# Fitting a minibinder to an AMP-dependent ligase domain

The target is an AMP-dependent synthetase/ligase domain-containing protein from [Ruminococcus] torques. Its binding site combines a strand, neighbouring helices and their loops.

Target sequence: MGNFQSSLPKEDRDATLIKEESLYKGFERSYLKNPDKIAIITPKGQYTYCECYQKAVKIGSYIIGKKIVGILMDKGMLQIASILAAAMVSTTYVPIDINNPKERIKTIIEQASVELILTTQA

Starting 90-residue binder: MLTLLELRALAAAAGATVTLRRRPDGSEVTIITMPADGSEPPPVDEVGGLRLLPPPRSSRDPDDPDARISFTFTFRDPDGEVVERTYRRR

A model of the two together, with the target as the first chain:
């Protein structure tokens, strides 16, 4: 268990996990019912349930079996897909704001017990 | 749990890369770097003799009372045999 995880209030950690599990189940139902419907709208584009689900499945395949993973990327479809993937495989995620100074990011990675980091090539 | 070689094969098939970073305490963290636009180029998907056969599948396990998702991957090993691996959350 990493120091970063233990610094969060327990109720906030538990509420976040419950919310992400419910979000994934709702997303999955919508995907099965209307895969071609728009699920996510961002300034860079719109993405269907199918597109988001397939990306979440692939990301889930990278992280299944890990206890704690870090998500180090900007807001967008990939961040959402990474959160859905963590919920899909019941992995705890630690969001790391990519706009933090590099030394802060290093500290978070070193202090959190993350086993794997999901990031993007900027 | 996927081996490092299997993980590299999965990542390569999606245009992602796998690197390892060592912490000061000697532990390692795995870094998956994905294309920022979420694109998937046509794969060059053989790594260390493993070829990922398309695509990874997800399914609910009917034997799991909690009905959690499992992932099934199909690889061709260097001897030409097709191997199927299934991973699930415990």

All structures and outcomes here come from computation, and none has been checked by experiment. Each mutant is built on the best design so far, the baseline, and compared with it. Residues belong to the binder unless labelled as the target's.

## Mutant 1

T30 and I32 pair with the target strand, while S58 touches target V57. What do T30→I, I32→V and S58→L do?

Prediction: Affinity rises in the model, making this the baseline. All three keep their partners, though E40 loses its salt bridges. I30 and L58 may suit their greasy neighbours, target L116 and V57, better than polar residues do.

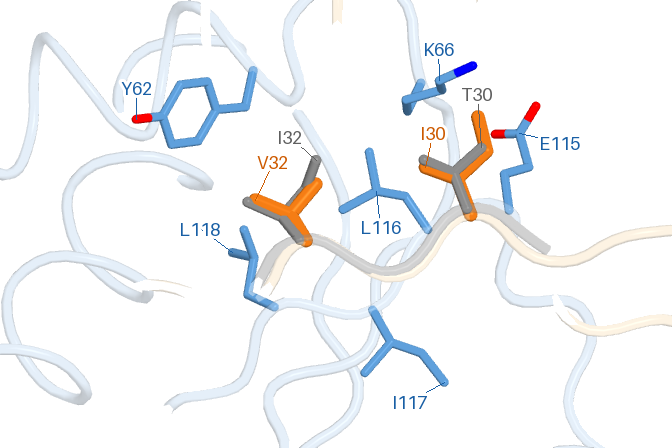
I32→V and T30→I near target Y62, L116 and L118, with old side chains gray, new ones orange and target residues blue. Dashes in these pictures mark polar contacts in a single prediction; the text goes by what most predictions agree on, which may be fewer bonds.

## Mutant 2

P24 touches target E110, E28 has no steady partner, M34 nestles against target I59, Y62 and L118, and R89 forms a salt bridge with target E21. What about P24→E, E28→Y, M34→A and R89→Y?

Prediction: The mutant badly underperforms in silico, with no reliable pose. Lost packing at 34 and lost charge at 89 are both plausible causes.

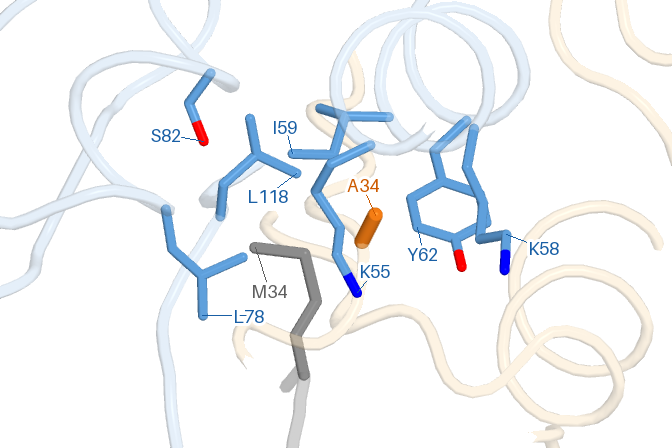
M34→A, overlaid on the baseline pose, near target I59, Y62 and L118.

## Mutant 3

R23 hydrogen-bonds to the backbone of target I109 and V114; R88 grazes target I64. How do R23→H and R88→M fare?

Prediction: The pair is predicted to be harmful. M88 remains peripheral, while H23 loses the hydrogen bonds, probably because histidine lacks arginine's reach.

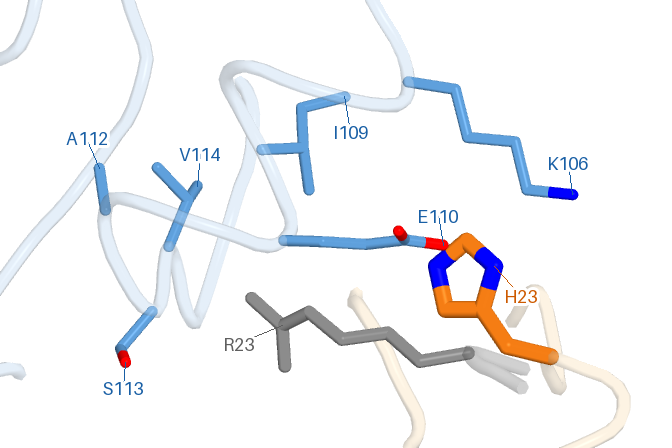
R23→H near target I109, E110 and V114.

## Mutant 4

L10 lies against target S61 and Y62, I30 against target L116, and F73 against target S61 and I64. What follows from L10→M, I30→Y and F73→L?

Prediction: Predicted affinity falls. M10 keeps its partners and Y30 adds target K66, but L73 loses contact, perhaps being too short.

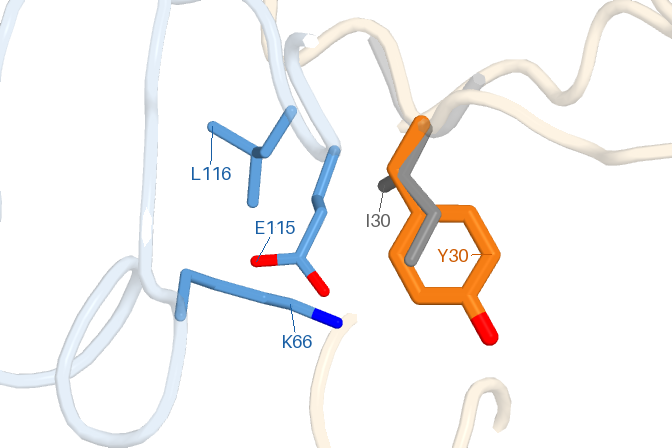
I30→Y near target K66, E115 and L116.

## Mutant 5

L10 covers target S61 and Y62, and R90 brushes target S90. What happens with L10→G and R90→I?

Prediction: Predicted affinity falls steeply. G10 hardly reaches target Y62, and I90 has no steady partner. Glycine removes packing and may also loosen the binder's helix.

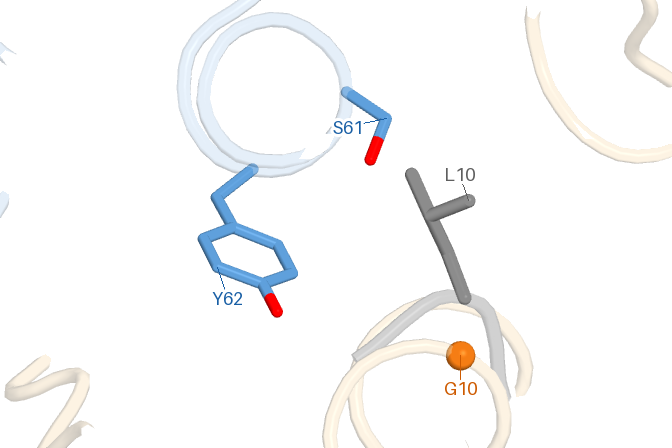
L10→G beside target S61 and Y62.

## Mutant 6

L2 grazes target S61, L10 meets target S61 and Y62, I31 meets target I117, and R89 pairs with target E21. What about L2→I, L10→G, I31→H and R89→M?

Prediction: The set is predicted to be very harmful, leaving no dependable pose. L10→G is again a suspect, but the swaps cannot be separated.

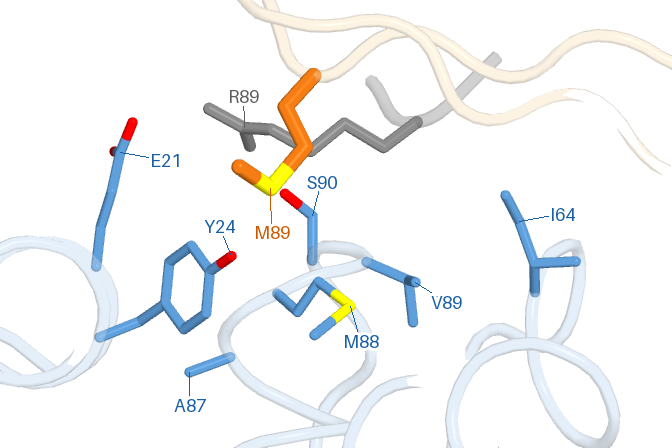
R89→M, overlaid on the baseline pose, near target E21, V89 and S90.

## Mutant 7

V29 touches target L116, F71 spans target V57, G60, S61, I64 and M88, and R88 skims target I64. How do V29→L, F71→S and R88→W compare?

Prediction: This mutant underperforms in silico. L29 extends its reach to target I109 and V114, and W88 stays marginal. S71 retains only target I64, so losing the ring probably outweighs any gain.

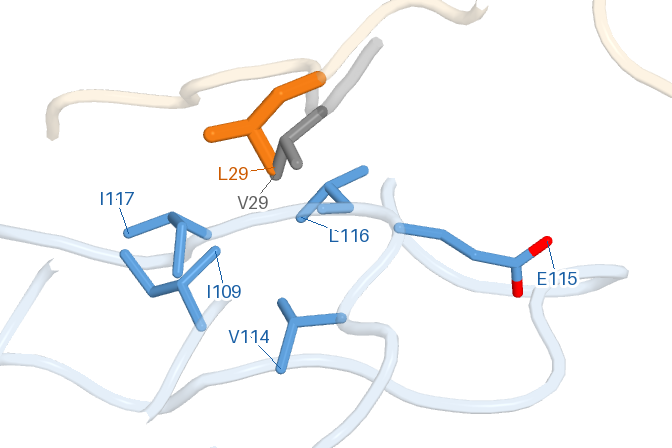
V29→L near target I109, V114, L116 and I117.

## Mutant 8

V32 sits among target Y62, L116 and L118, and L58 rests on target V57. What do V32→I and L58→R do?

Prediction: Predicted affinity falls sharply, and the pose is uncertain. The starting design accommodates I32, so suspicion rests on R58, which brings charge to a nonpolar contact.

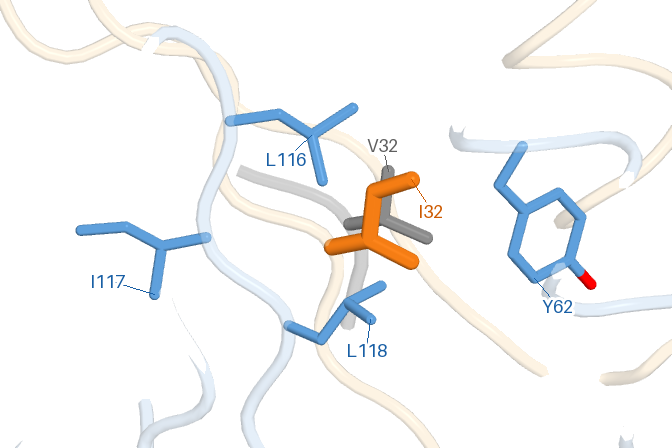
V32→I near target Y62, L116 and L118.

## Mutant 9

A16 grazes target Y62, V29 touches target L116, and D37 touches target L78. What comes of A16→R, V29→M and D37→Y?

Prediction: The mutant heavily underperforms in silico. R16 hydrogen-bonds to target Y62, M29 meets target I109 and I117, and Y37 meets target Y47 and K55. However, the binder shifts and R23 loses its bond to target I109, suggesting that the added bulk displaces it.

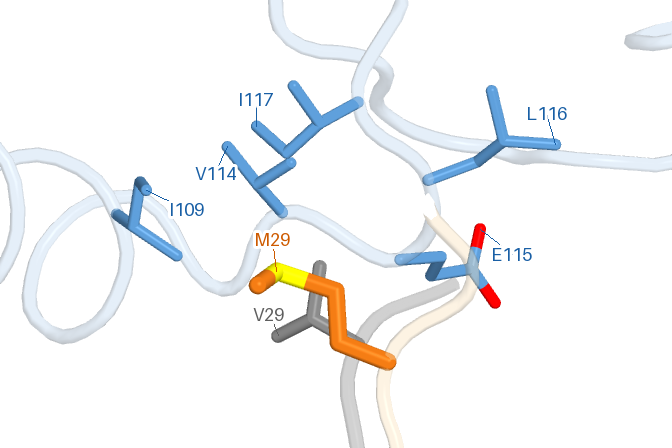
V29→M near target I109, L116 and I117.

## Mutant 10

P24 rests on target E110, while loop residues V44, G48 and P54 have no steady target partners. What about P24→A, V44→N, G48→D and P54→S?

Prediction: The set is predicted to be helpful and becomes the baseline. A24 makes a backbone hydrogen bond to target E110, plausibly because alanine has the amide hydrogen proline lacks. The other swaps stay off the interface but could contribute indirectly. R89 loses its salt bridge and gains packing on target I64.

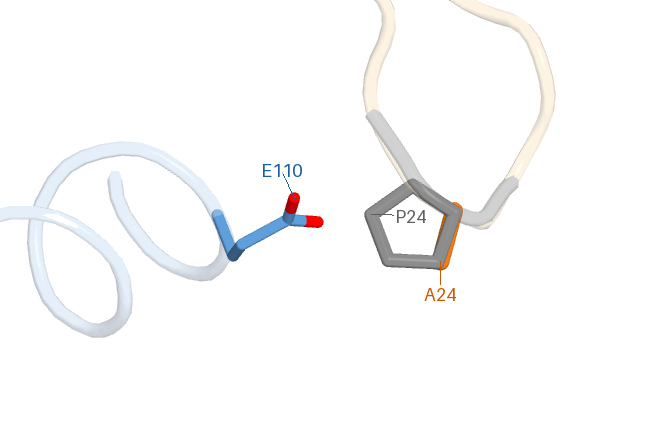
P24→A beside target E110.

## Mutant 11

E28 brushes target E115, T33 lies along target T119 to Q121, I69 touches target M88, and F71 covers the target helix around G60. How do E28→R, T33→A, I69→E and F71→Y fare?

Prediction: Together they are predicted to be harmless, with no clear gain, so the baseline stays. Y71 keeps most of the ring's packing and hydrogen-bonds to the backbone of target V57 and S61. E69 bonds to target Y24 and A33 to target Q121, while R28 stays marginal. Bonds lost at R23 and A24 may offset these additions.

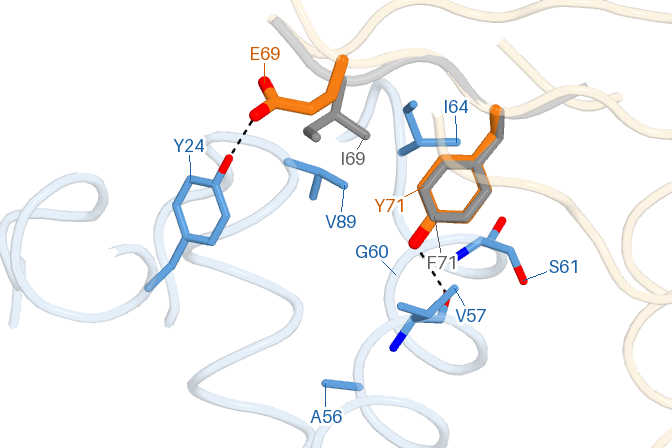
F71→Y and I69→E near target Y24, V57, S61 and I64.

## Mutant 12

L2 skims target S61, and F71 lies across the target surface from V57 to I64. What follows from L2→F and F71→N?

Prediction: A large fall in affinity is predicted. F2 finds target I64, but N71 loses contact and L10 loses its packing. A small polar residue seems unable to replace the ring.

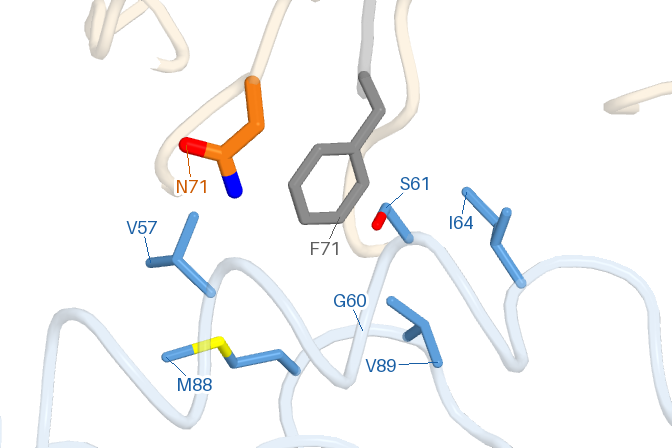
F71→N near target V57, G60, S61 and I64.

## Mutant 13

V29, I30 and V32 line the target strand around L116, and F71 covers target V57 and I64. What happens with V29→I, I30→F, V32→H and F71→S?

Prediction: The mutant drastically underperforms in silico, and no pose can be trusted. Besides the missing ring at 71, polar H32 probably fits poorly between target L116 and L118.

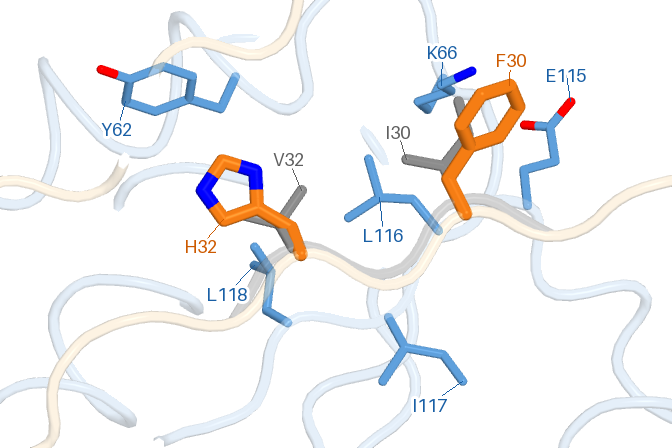
V32→H and I30→F near target Y62, L116 and L118.

## Mutant 14

R23 bonds to the target backbone around A112, I30 meets target L116, M34 meets target I59, Y62 and L118, and E40 grazes target K58. What about R23→Q, I30→V, M34→Y and E40→K?

Prediction: Predicted affinity falls a long way, and the pose moves. V30 keeps its partners, but Q23 loses the hydrogen bonds, Y34 trades methionine's packing for target L78, and K40 loses contact. The rigid ring may fit poorly, and target lysines may repel K40.

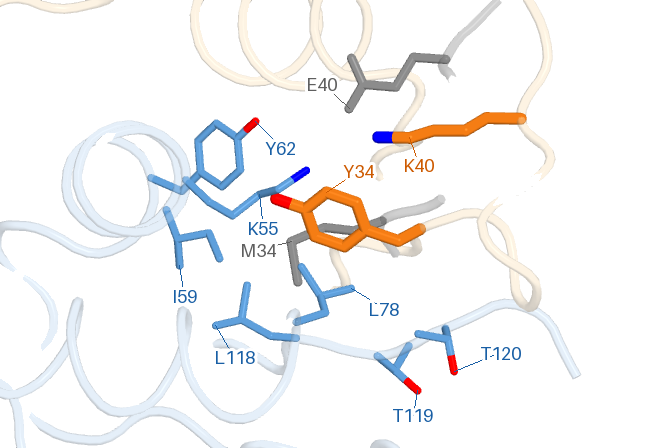
M34→Y and E40→K near target K55, I59, Y62, L78 and L118.

## Mutant 15

R21 sits near target K106, and Y87 brushes target I64. What do R21→M and Y87→E do?

Prediction: The mutant outperforms the baseline in silico and replaces it. M21 packs against target I109, E87 meets target I64, and R89 regains its salt bridge. Exchanging a repulsion between positive charges for a nonpolar contact probably helps.

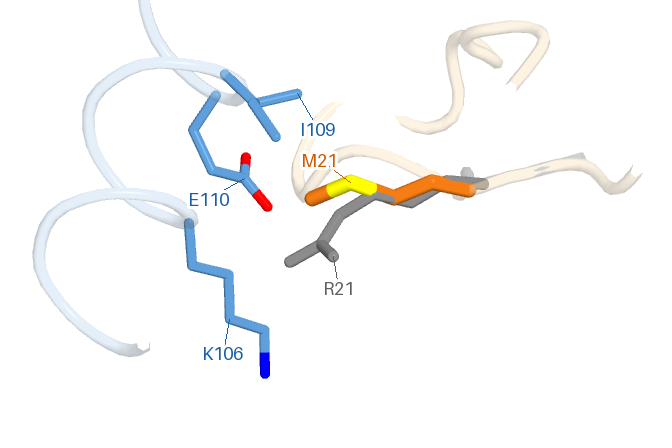
R21→M near target K106 and I109.

## Mutant 16

I31 touches target I117, F73 touches target S61, and R89 pairs with target E21. How do I31→V, F73→V and R89→E fare?

Prediction: They are predicted to be severely harmful, and the binder shifts. V31 keeps its partner, V73 loses contact, and E89 only skims target V89 and S90. Reversing that charge may turn attraction to target E21 into repulsion.

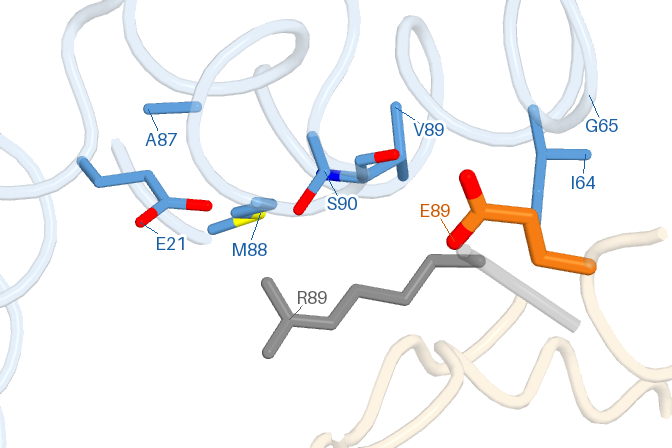
R89→E near target E21, V89 and S90.

## Mutant 17

L7 meets target Y62, I30 meets target L116, and E40 forms salt bridges with target K55 and K58. What comes of L7→V, I30→L and E40→Q?

Prediction: Predicted affinity falls. L30 preserves the strand pairing, but V7 scarcely reaches target Y62 and Q40 keeps only a hydrogen bond to target K58. Thinner packing and lost charge could each contribute.

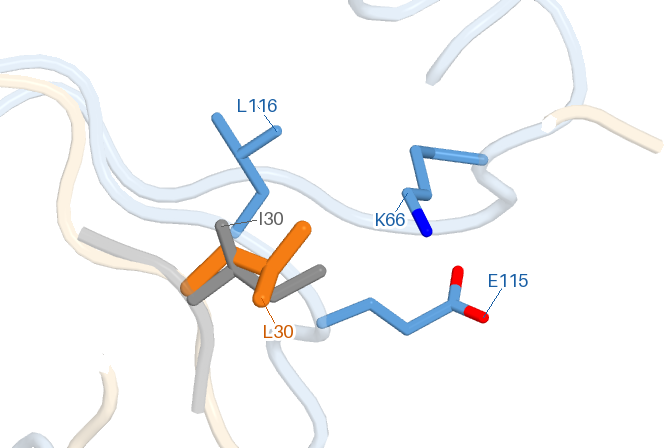
I30→L near target E115 and L116.

## Mutant 18

A11 grazes target Y62, and D66 grazes target E21. What about A11→K and D66→M?

Prediction: The pair greatly underperforms in silico. M66 has no steady partner. K11 packs against target Y62, while M34 loses that contact and R89 its salt bridge. Crowding is possible, but the contacts do not clearly explain so large a fall.

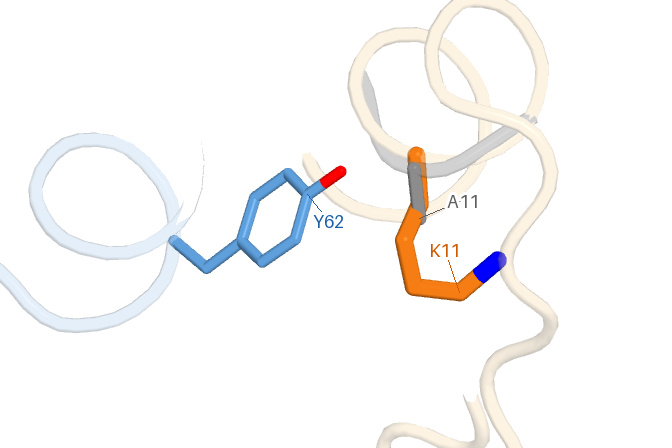
A11→K beside target Y62.

## What this target wants

The best design carries the swaps of mutants 1, 10 and 15. It far outperforms the start in silico, with a confidently predicted interface.

Final sequence: MLTLLELRALAAAAGATVTLMRRADGSEVIIVTMPADGSEPPPNDEVDGLRLLSPPRLSRDPDDPDARISFTFTFRDPDGEVVERTERRR

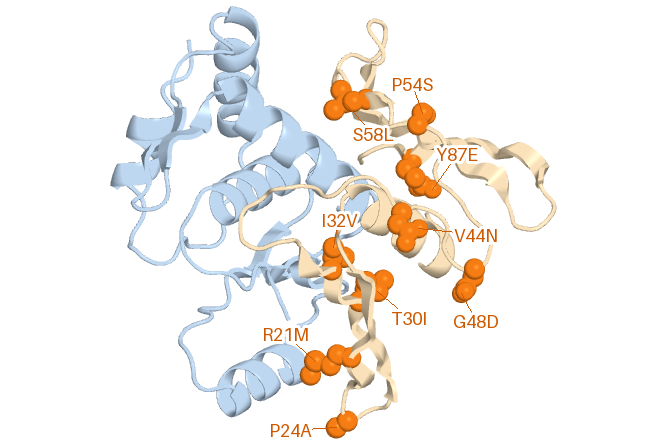
The final complex, with the target pale blue, the binder pale orange and side chains that differ from the start as orange spheres.

The swaps come in groups, so individual preferences are inferences. The predictions favor a binder strand paired with target E115 to Q121, carrying nonpolar I30, V32 and flexible M34. They favor leucines at 7 and 10 against target Y62, leucine at 58 against target V57, and rings at 71 (phenylalanine or tyrosine) and 73 on the target helix.

Around that core, they favor M21 against target I109, R23 reaching the target backbone, A24 bonding to target E110, E40 facing target K55 and K58, and R89 facing target E21.

They disfavor glycine at 10, small polar residues at 71, positive charge at 21, 40 or 58, and extra bulk that gains contacts while disturbing existing ones.